A phenylalanine on one helix of a DUF86 domain-containing protein from Cyanophyceae sat in a hydrophobic patch bordered by charged side chains. That patch and its rim were the target for an antibody Fv. Every structure and every effect on binding described here was predicted by computer rather than measured.

Target: MRDSRVYIIHIRDCISRIEAYTAEGKSAFLGDTKTQDAVIRNLETLCESTQRLPEEWKAAHPETDWRRIADFRNFLAHQYLDVDLEIVWNVIENYLPDLKTTVEAIAQEFWNP

Starting design: VH: QVQLVQSGAEVKKPGSSVKVSCKASGGTLYFDATSWVRQAPGQGLEWMGWINLLFDMTNYAQKFQGRVIITADESSNTAYMELNSLKSEDTAVYYCAKTGPLKTPDGRYSYSGALHIWGQGTMVTVSS VL: DIVLTQTPLSLPVSLGDQASISCRSSQSLVDRRGKNRLHWYLQKPGQSPKLLIYKASNRVSGVPDRFSGSGSGTDFTLKISRVEAEDLGVYFCSQTLTGLRTTFGAGTKLELK

Predicted structure:
Amino acid sequence: MRDSRVYIIHIRDCISRIEAYTAEGKSAFLGDTKTQDAVIRNLETLCESTQRLPEEWKAAHPETDWRRIADFRNFLAHQYLDVDLEIVWNVIENYLPDLKTTVEAIAQEFWNP
Amino acid sequence: QVQLVQSGAEVKKPGSSVKVSCKASGGTLYFDATSWVRQAPGQGLEWMGWINLLFDMTNYAQKFQGRVIITADESSNTAYMELNSLKSEDTAVYYCAKTGPLKTPDGRYSYSGALHIWGQGTMVTVSS
Amino acid sequence: DIVLTQTPLSLPVSLGDQASISCRSSQSLVDRRGKNRLHWYLQKPGQSPKLLIYKASNRVSGVPDRFSGSGSGTDFTLKISRVEAEDLGVYFCSQTLTGLRTTFGAGTKLELK
């Protein structure tokens, strides 16, 4: 069995990359296809990694809608080439900060560095 | 075979509101956006906005911002469009329509954003 | 706002004629993947619009092969090789360049001479 802390590291890295790629704001994001592709890929990878987290860790944080994150991953996998960029930006702006908070809490609770 | 069935025609007075329903069968409204489009008599098509339940997100055309409210209920598989402060120029047929996968000749699916499935339309007449 | 200009607005034909309808966009409709986000609909009298062509040239399943779409960037054409009675009605182009936000052309009425 893999050490589940690897998935926390992957999730943190994805979040950091998304934050860096979108630091110049919505208008810049909407105007740069390389940034768009990079963000979408990191969102899909991020959502996939959360599905690999132990159920005990996720159960400790019911404030995060883990079912919705799995649905996001499936949506992105099906619509990668055609995804609405307003939807992508909405996820970055309104869902990512709360997930970041939860992931950091999980790291402190279940990962003893 | 997703089908969209809309509520019946309505006659309204200026200043009032209308709420049109759009019930889906043969598929869920949860994953793919549902749009509302209207057509005044003898005129073209005008997109009003969309809702996507998965992302808990609505998006409105600027012309209707502040007057239109688009909602949906996953459990009843029904979308709604409410238009407030009605004027005579709001007399139109109102359609719900949804995006979704389009089967390509090679057996794959494409998501284009195009409106593949349409309800039958709901006539709303605003008269004094 | 993206403006779509259709020409002609009225196209009288005889059955069996070839018909050609133009849609011009105020800006390029090429998306981040190089696809033209331009679509064609037919609305027959008393009916809801029906999608015929998506992404400029792709026929929806069940649409006869006498319908073909072409063009790229700002200029698009819908052709009907042999007009049949069931093809009469109003044709609309539409665009979804940035996702699901849509604009429509004013329509072209295909009608008998």

Binder residues carry a VH or VL label, and the rest belong to the target. Numbering runs sequentially along each chain, without an antibody scheme.

At the start, CDR-H2 covered that phenylalanine, Phe75, along with Phe72, Ile87 and Val91, while basic VL residues paired with Asp37 and Asp82. Each step mutated the baseline, the best design so far, and only a predicted improvement was carried forward.

## Step 1: VH Asn52

If VH asparagine 52 to leucine were tested, it would be expected to come out about level with the baseline. The asparagine had only grazed Ile87, whereas leucine rested against both Ile87 and Phe75. VH Asp56 also gained a salt bridge to Arg68, but VH Asp32 lost its hydrogen bond to Gln79, perhaps offsetting the gains.

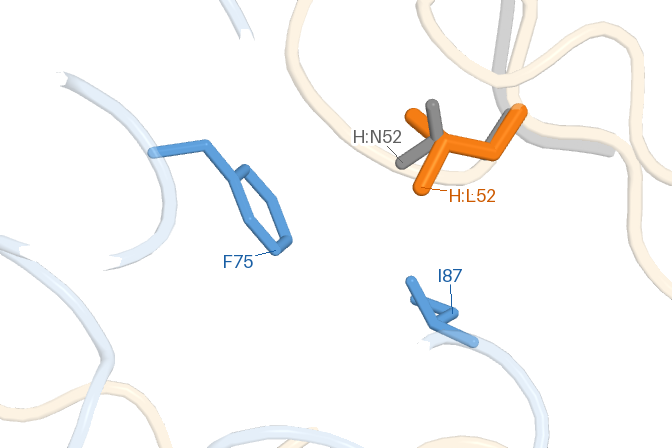
VH asparagine 52 (gray) to leucine (orange), with the target's Phe75 and Ile87 in blue. Only one of the repeated predictions is pictured each time, with dashes for its possible hydrogen bonds; the text follows the consensus of the predictions, so the two can differ.

## Step 2: VL Arg32 and Arg33

VL arginine 32 to glutamate, with VL arginine 33 to valine, was predicted to be highly unfavorable for binding. VL Arg32 had formed a salt bridge with Asp37 and a hydrogen bond to the Tyr80 backbone, while VL Arg33 lay against Leu81. The variant could not be placed reliably on the target, so its contacts were unknown. Repulsion between the glutamate and Asp37 was a plausible cause.

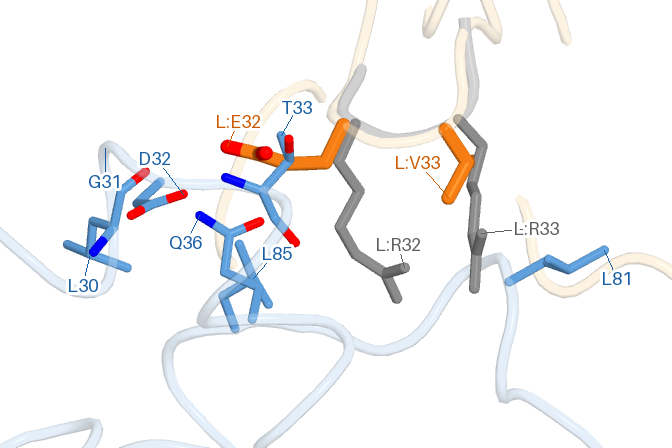
VL arginine 32 to glutamate and arginine 33 to valine, overlaid on the earlier pose near Thr33, Gln36 and Leu81.

## Step 3: VH Leu54 and VL Gly99

As for VH leucine 54 to isoleucine plus VL glycine 99 to serine, the modelled binder ended up binding about as well as before. Isoleucine, similarly sized and nonpolar, kept the packing against Asp71, Phe72 and Phe75 and the backbone hydrogen bond to Arg68. Serine, like glycine, merely brushed Asp84.

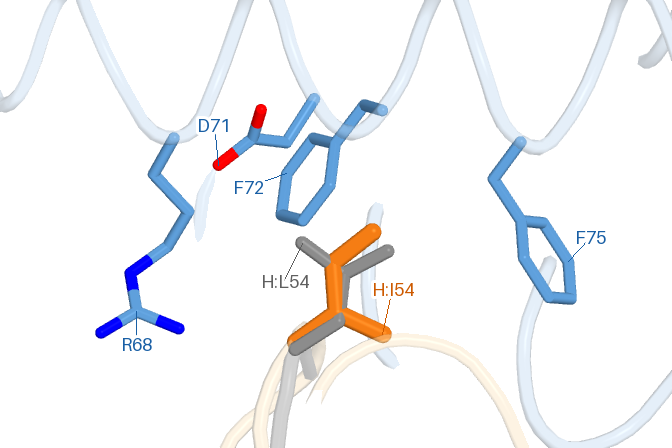
VH leucine 54 to isoleucine, with Arg68, Asp71, Phe72 and Phe75.

## Step 4: VH Phe55

The VH phenylalanine 55 to histidine variant was predicted to leave the Fv less able to bind. Phenylalanine had touched Phe72, Phe75, Ile87 and Val91. Histidine added a backbone hydrogen bond to Asn90 but lost Val91, and VH Trp50 came off Ile87. A polar ring probably suited this greasy patch poorly.

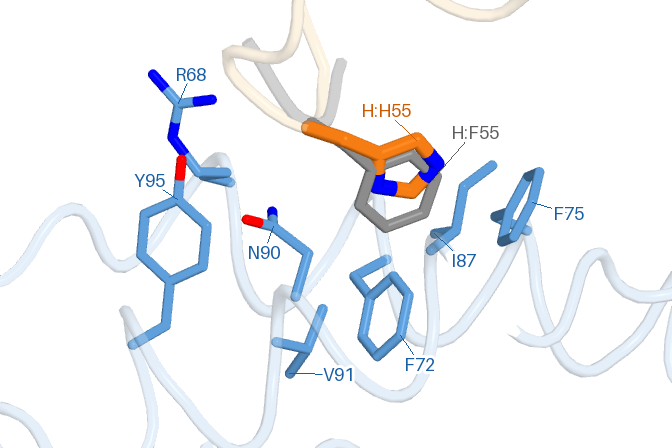
VH phenylalanine 55 to histidine, with Phe72, Phe75, Ile87, Asn90 and Val91.

## Step 5: VL Arg33

Judged against the baseline, VL arginine 33 to asparagine conferred improved predicted binding, and it was kept. Arginine had simply leaned on Leu81, but asparagine hydrogen-bonded to that residue's backbone. A short amide may have matched the exposed main chain better than a long, flexible cation did.

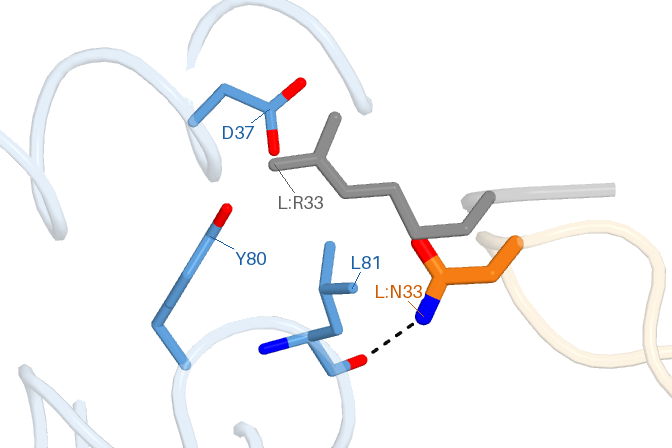
VL arginine 33 to asparagine, with Asp37, Tyr80 and Leu81.

## Step 6: VH Tyr111

Computed binding under VH tyrosine 111 to glutamine was roughly preserved. Glutamine gave up the ring's packing against His78, Gln79 and Asp82 but retained the backbone hydrogen bond to Asp82. Either the ring contributed little, or a new contact between VL Leu100 and Asp84 compensated.

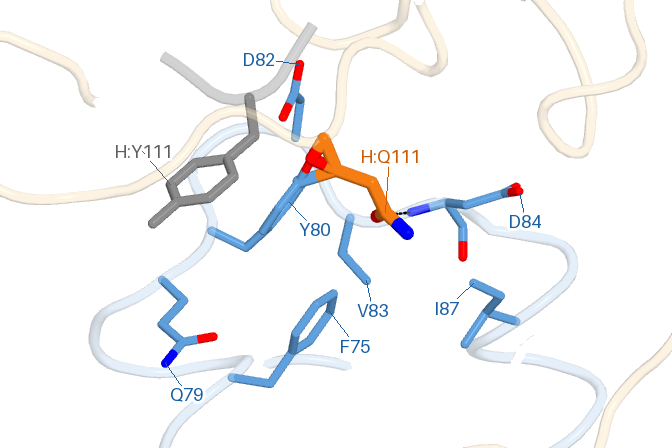
VH tyrosine 111 to glutamine, with Gln79, Asp82 and Asp84.

## Step 7: VH Phe55

If tested, VH phenylalanine 55 to proline should finish roughly even with the baseline, according to the prediction. Proline lost Phe72, Phe75 and the backbone hydrogen bond to Tyr95, yet nestled against Ile87, Val91 and Tyr95. Several contacts with Arg68 were reshuffled too. Apparently a small nonpolar residue could stand in for the aromatic ring.

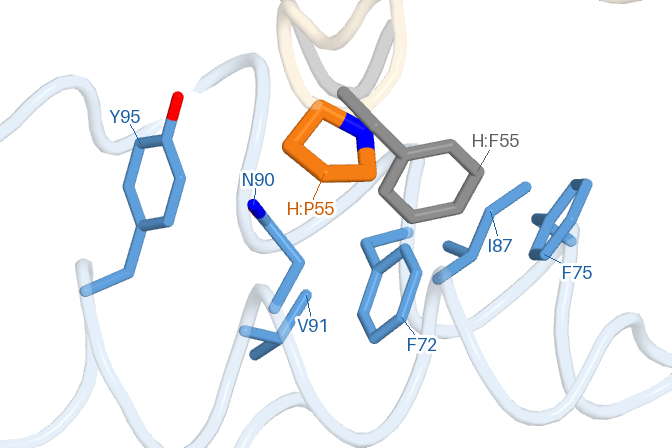
VH phenylalanine 55 to proline, with Phe72, Phe75, Ile87, Val91 and Tyr95.

## Step 8: VH Tyr30

VH tyrosine 30 to tryptophan was computed to be favorable for binding, and it joined VL Asn33 in the baseline. Tyrosine had engaged only Asp71. Tryptophan still hydrogen-bonded there and also lay against Arg67 and Arg68. A broad, electron-rich indole suits arginine side chains, which may have outweighed hydrogen bonds lost elsewhere, at Gln79 and Asp84.

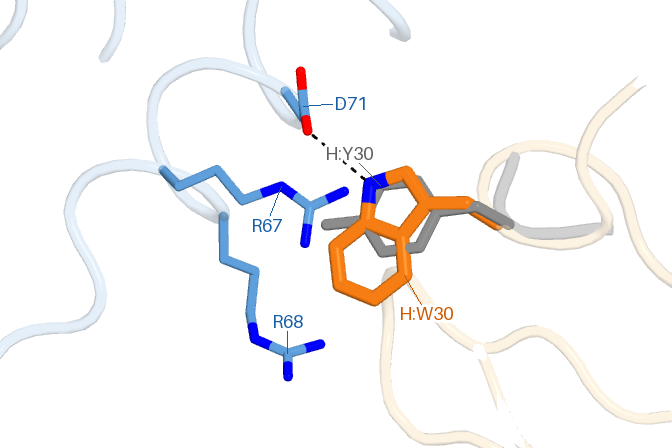
VH tyrosine 30 to tryptophan, with Arg67, Arg68 and Asp71.

## Step 9: VH Phe31 and Tyr111

With VH phenylalanine 31 to methionine and VH tyrosine 111 to asparagine, the binder ended up with weaker predicted binding. Methionine extended the old Asp71 contact to Asn74 and Phe75. Asparagine lost His78 but hydrogen-bonded to Gln79 and, through its backbone, to Asp82. These contacts did not explain the decline, and neither mutation could be singled out.

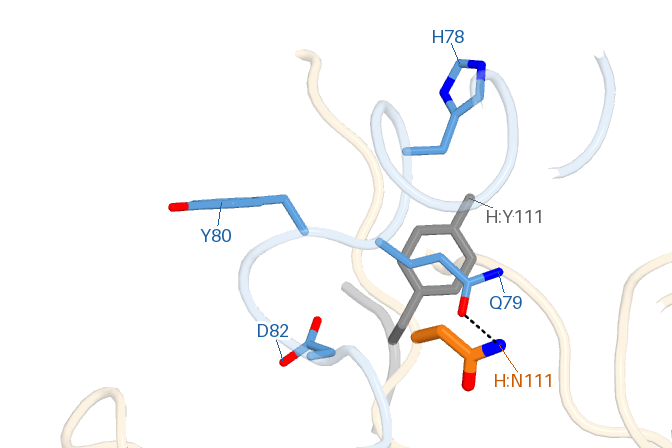
VH tyrosine 111 to asparagine, with His78, Gln79, Tyr80 and Asp82.

## Step 10: VH Phe55

The VH phenylalanine 55 to tyrosine variant was expected to leave the Fv far less able to bind. Like histidine, tyrosine kept Phe72, Phe75 and Ile87, gained a backbone hydrogen bond to Asn90 and lost Val91. VH Leu54 also slipped off Phe72. The added hydroxyl was probably hard to accommodate among nonpolar neighbors.

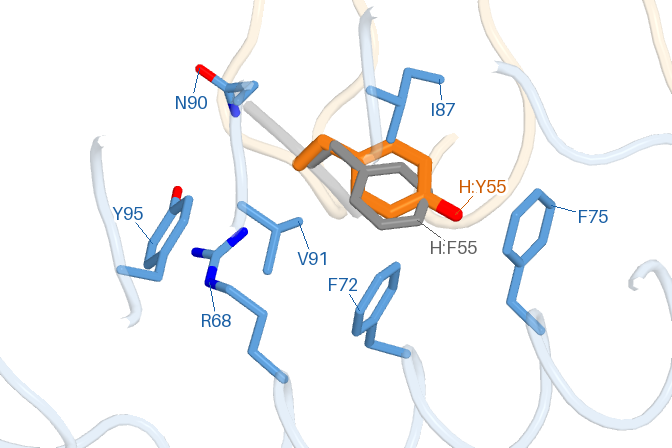
VH phenylalanine 55 to tyrosine, with Phe72, Phe75, Ile87, Asn90 and Val91.

## Step 11: VH Leu53 and Arg108

Against the baseline, VH leucine 53 to valine with VH arginine 108 to methionine conferred sharply diminished binding in the model. Valine preserved the backbone hydrogen bond to Arg68, and neither residue at VH 108 touched the target consistently. The contacts offered no clear explanation, though a change in loop shape or charge was possible.

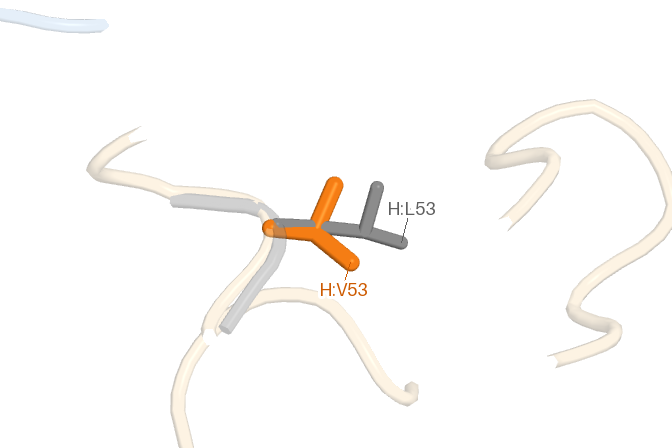
VH leucine 53 to valine, with no target residue near enough to draw.

## Step 12: VH Asn52 and Phe55

Under VH asparagine 52 to leucine and VH phenylalanine 55 to leucine, predicted binding improved, and both mutations entered the baseline. VH Leu52 reached Phe75 and Ile87, where asparagine had made no lasting contact. VH Leu55 gave up those two residues but covered Phe72, Val91 and Tyr95. VH Trp50 returned to Ile87, and VH Asp56 paired with Arg68.

The leucines seemed to share the patch between them. VH Leu52 alone had been neutral on an earlier baseline and VH Leu55 was never tried alone, so the credit went to the pair.

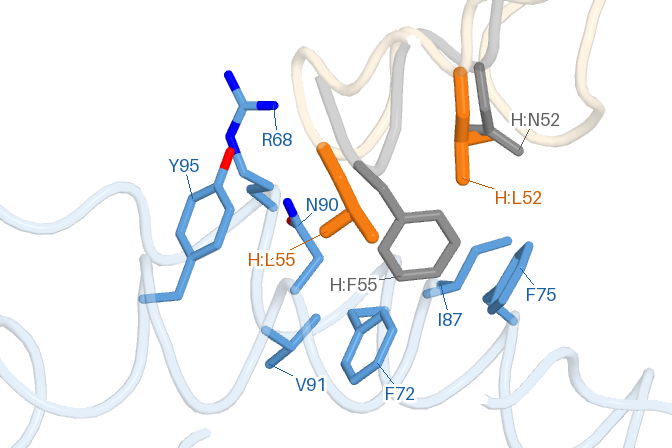
VH asparagine 52 to leucine and phenylalanine 55 to leucine, with Phe72, Phe75, Ile87, Val91 and Tyr95.

## Step 13: VH Tyr111 and VL Gly99

If VH tyrosine 111 to glutamine and VL glycine 99 to histidine were tested together, they would be expected to trail the baseline. Glutamine's packing shrank to Gln79 alone. Histidine added a hydrogen bond and packing at Asp84, but neighboring VL Leu100 lost both of its contacts there. Since the glutamine had been neutral in step 6, suspicion fell on histidine, although the baseline had changed since then.

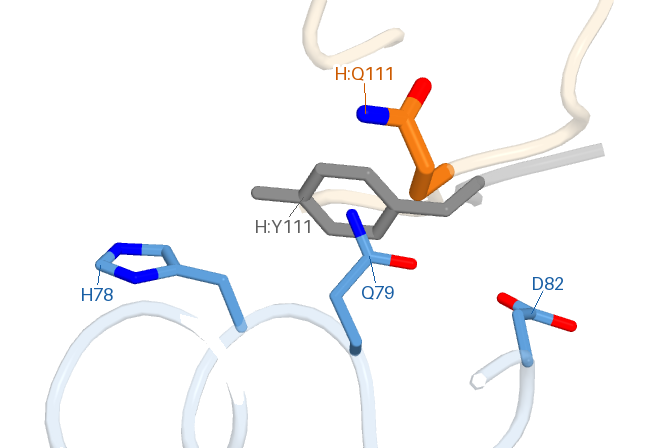
VH tyrosine 111 to glutamine, with His78, Gln79 and Asp82.

## Step 14: VL Arg32

VL arginine 32 to methionine was modelled as strongly unfavorable for binding. Methionine matched arginine's packing against Gln36 and Leu85 but could not form the salt bridge to Asp37. That pointed to the positive charge as the important feature, consistent with step 2.

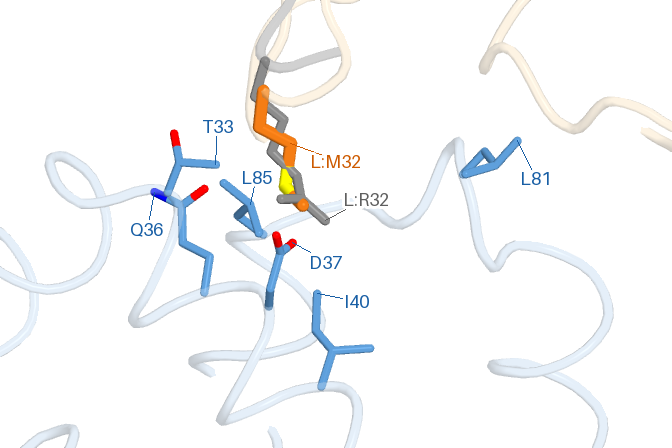
VL arginine 32 to methionine, with Gln36, Asp37 and Leu85.

## Step 15: VH Ser110 and VL Thr98

As for VH serine 110 to asparagine with VL threonine 98 to tyrosine, the binder was predicted to end up binding worse. Before and after, the VH position only skimmed Asp82, and the VL position the area around Asp84. The cost may have been indirect: hydrogen bonds from VH Leu53 to Arg68 and from VL Arg37 to Asp82 disappeared, and VL Arg32 left Leu85.

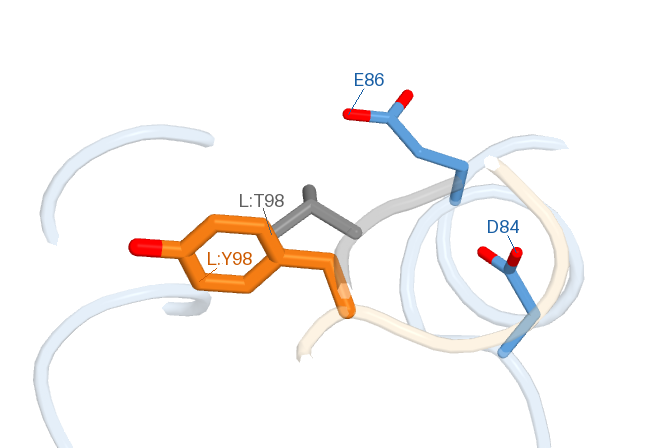
VL threonine 98 to tyrosine, with Asp84 and Glu86.

## What the target wanted

The best design came from step 12 and was predicted to bind far better than the start, with a confidently modelled interface. It carried VH Trp30, VH Leu52, VH Leu55 and VL Asn33.

Final design: VH: QVQLVQSGAEVKKPGSSVKVSCKASGGTLWFDATSWVRQAPGQGLEWMGWILLLLDMTNYAQKFQGRVIITADESSNTAYMELNSLKSEDTAVYYCAKTGPLKTPDGRYSYSGALHIWGQGTMVTVSS VL: DIVLTQTPLSLPVSLGDQASISCRSSQSLVDRNGKNRLHWYLQKPGQSPKLLIYKASNRVSGVPDRFSGSGSGTDFTLKISRVEAEDLGVYFCSQTLTGLRTTFGAGTKLELK

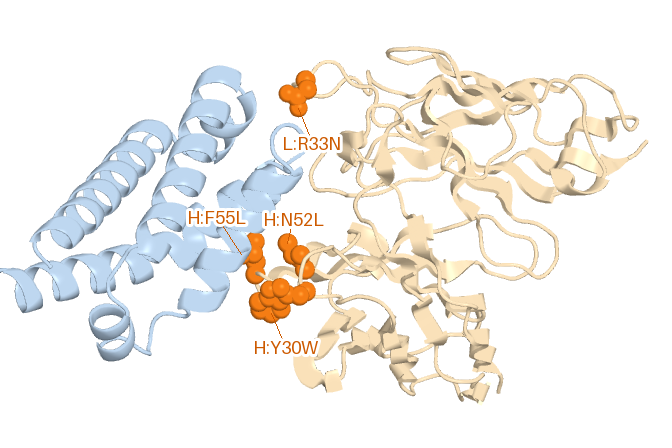
The final complex, with the target in pale blue, the binder in pale orange and the mutated side chains as orange spheres.

The predictions favored nonpolar cover for Phe72, Phe75, Ile87 and Val91, supplied by leucines at VH 52, 54 and 55. Around that core, they favored tryptophan at VH 30 against Arg67 and Arg68, a short amide at VL 33 for the Leu81 backbone, and arginine at VL 32 opposite Asp37. VL Arg37 and VL Lys55 paired with Asp82, though neither was varied.

They argued against polar rings at VH 55 and against removing the charge at VL 32. They also suggested caution with loop side chains that hardly met the target, since mutating those in pairs could still weaken predicted binding.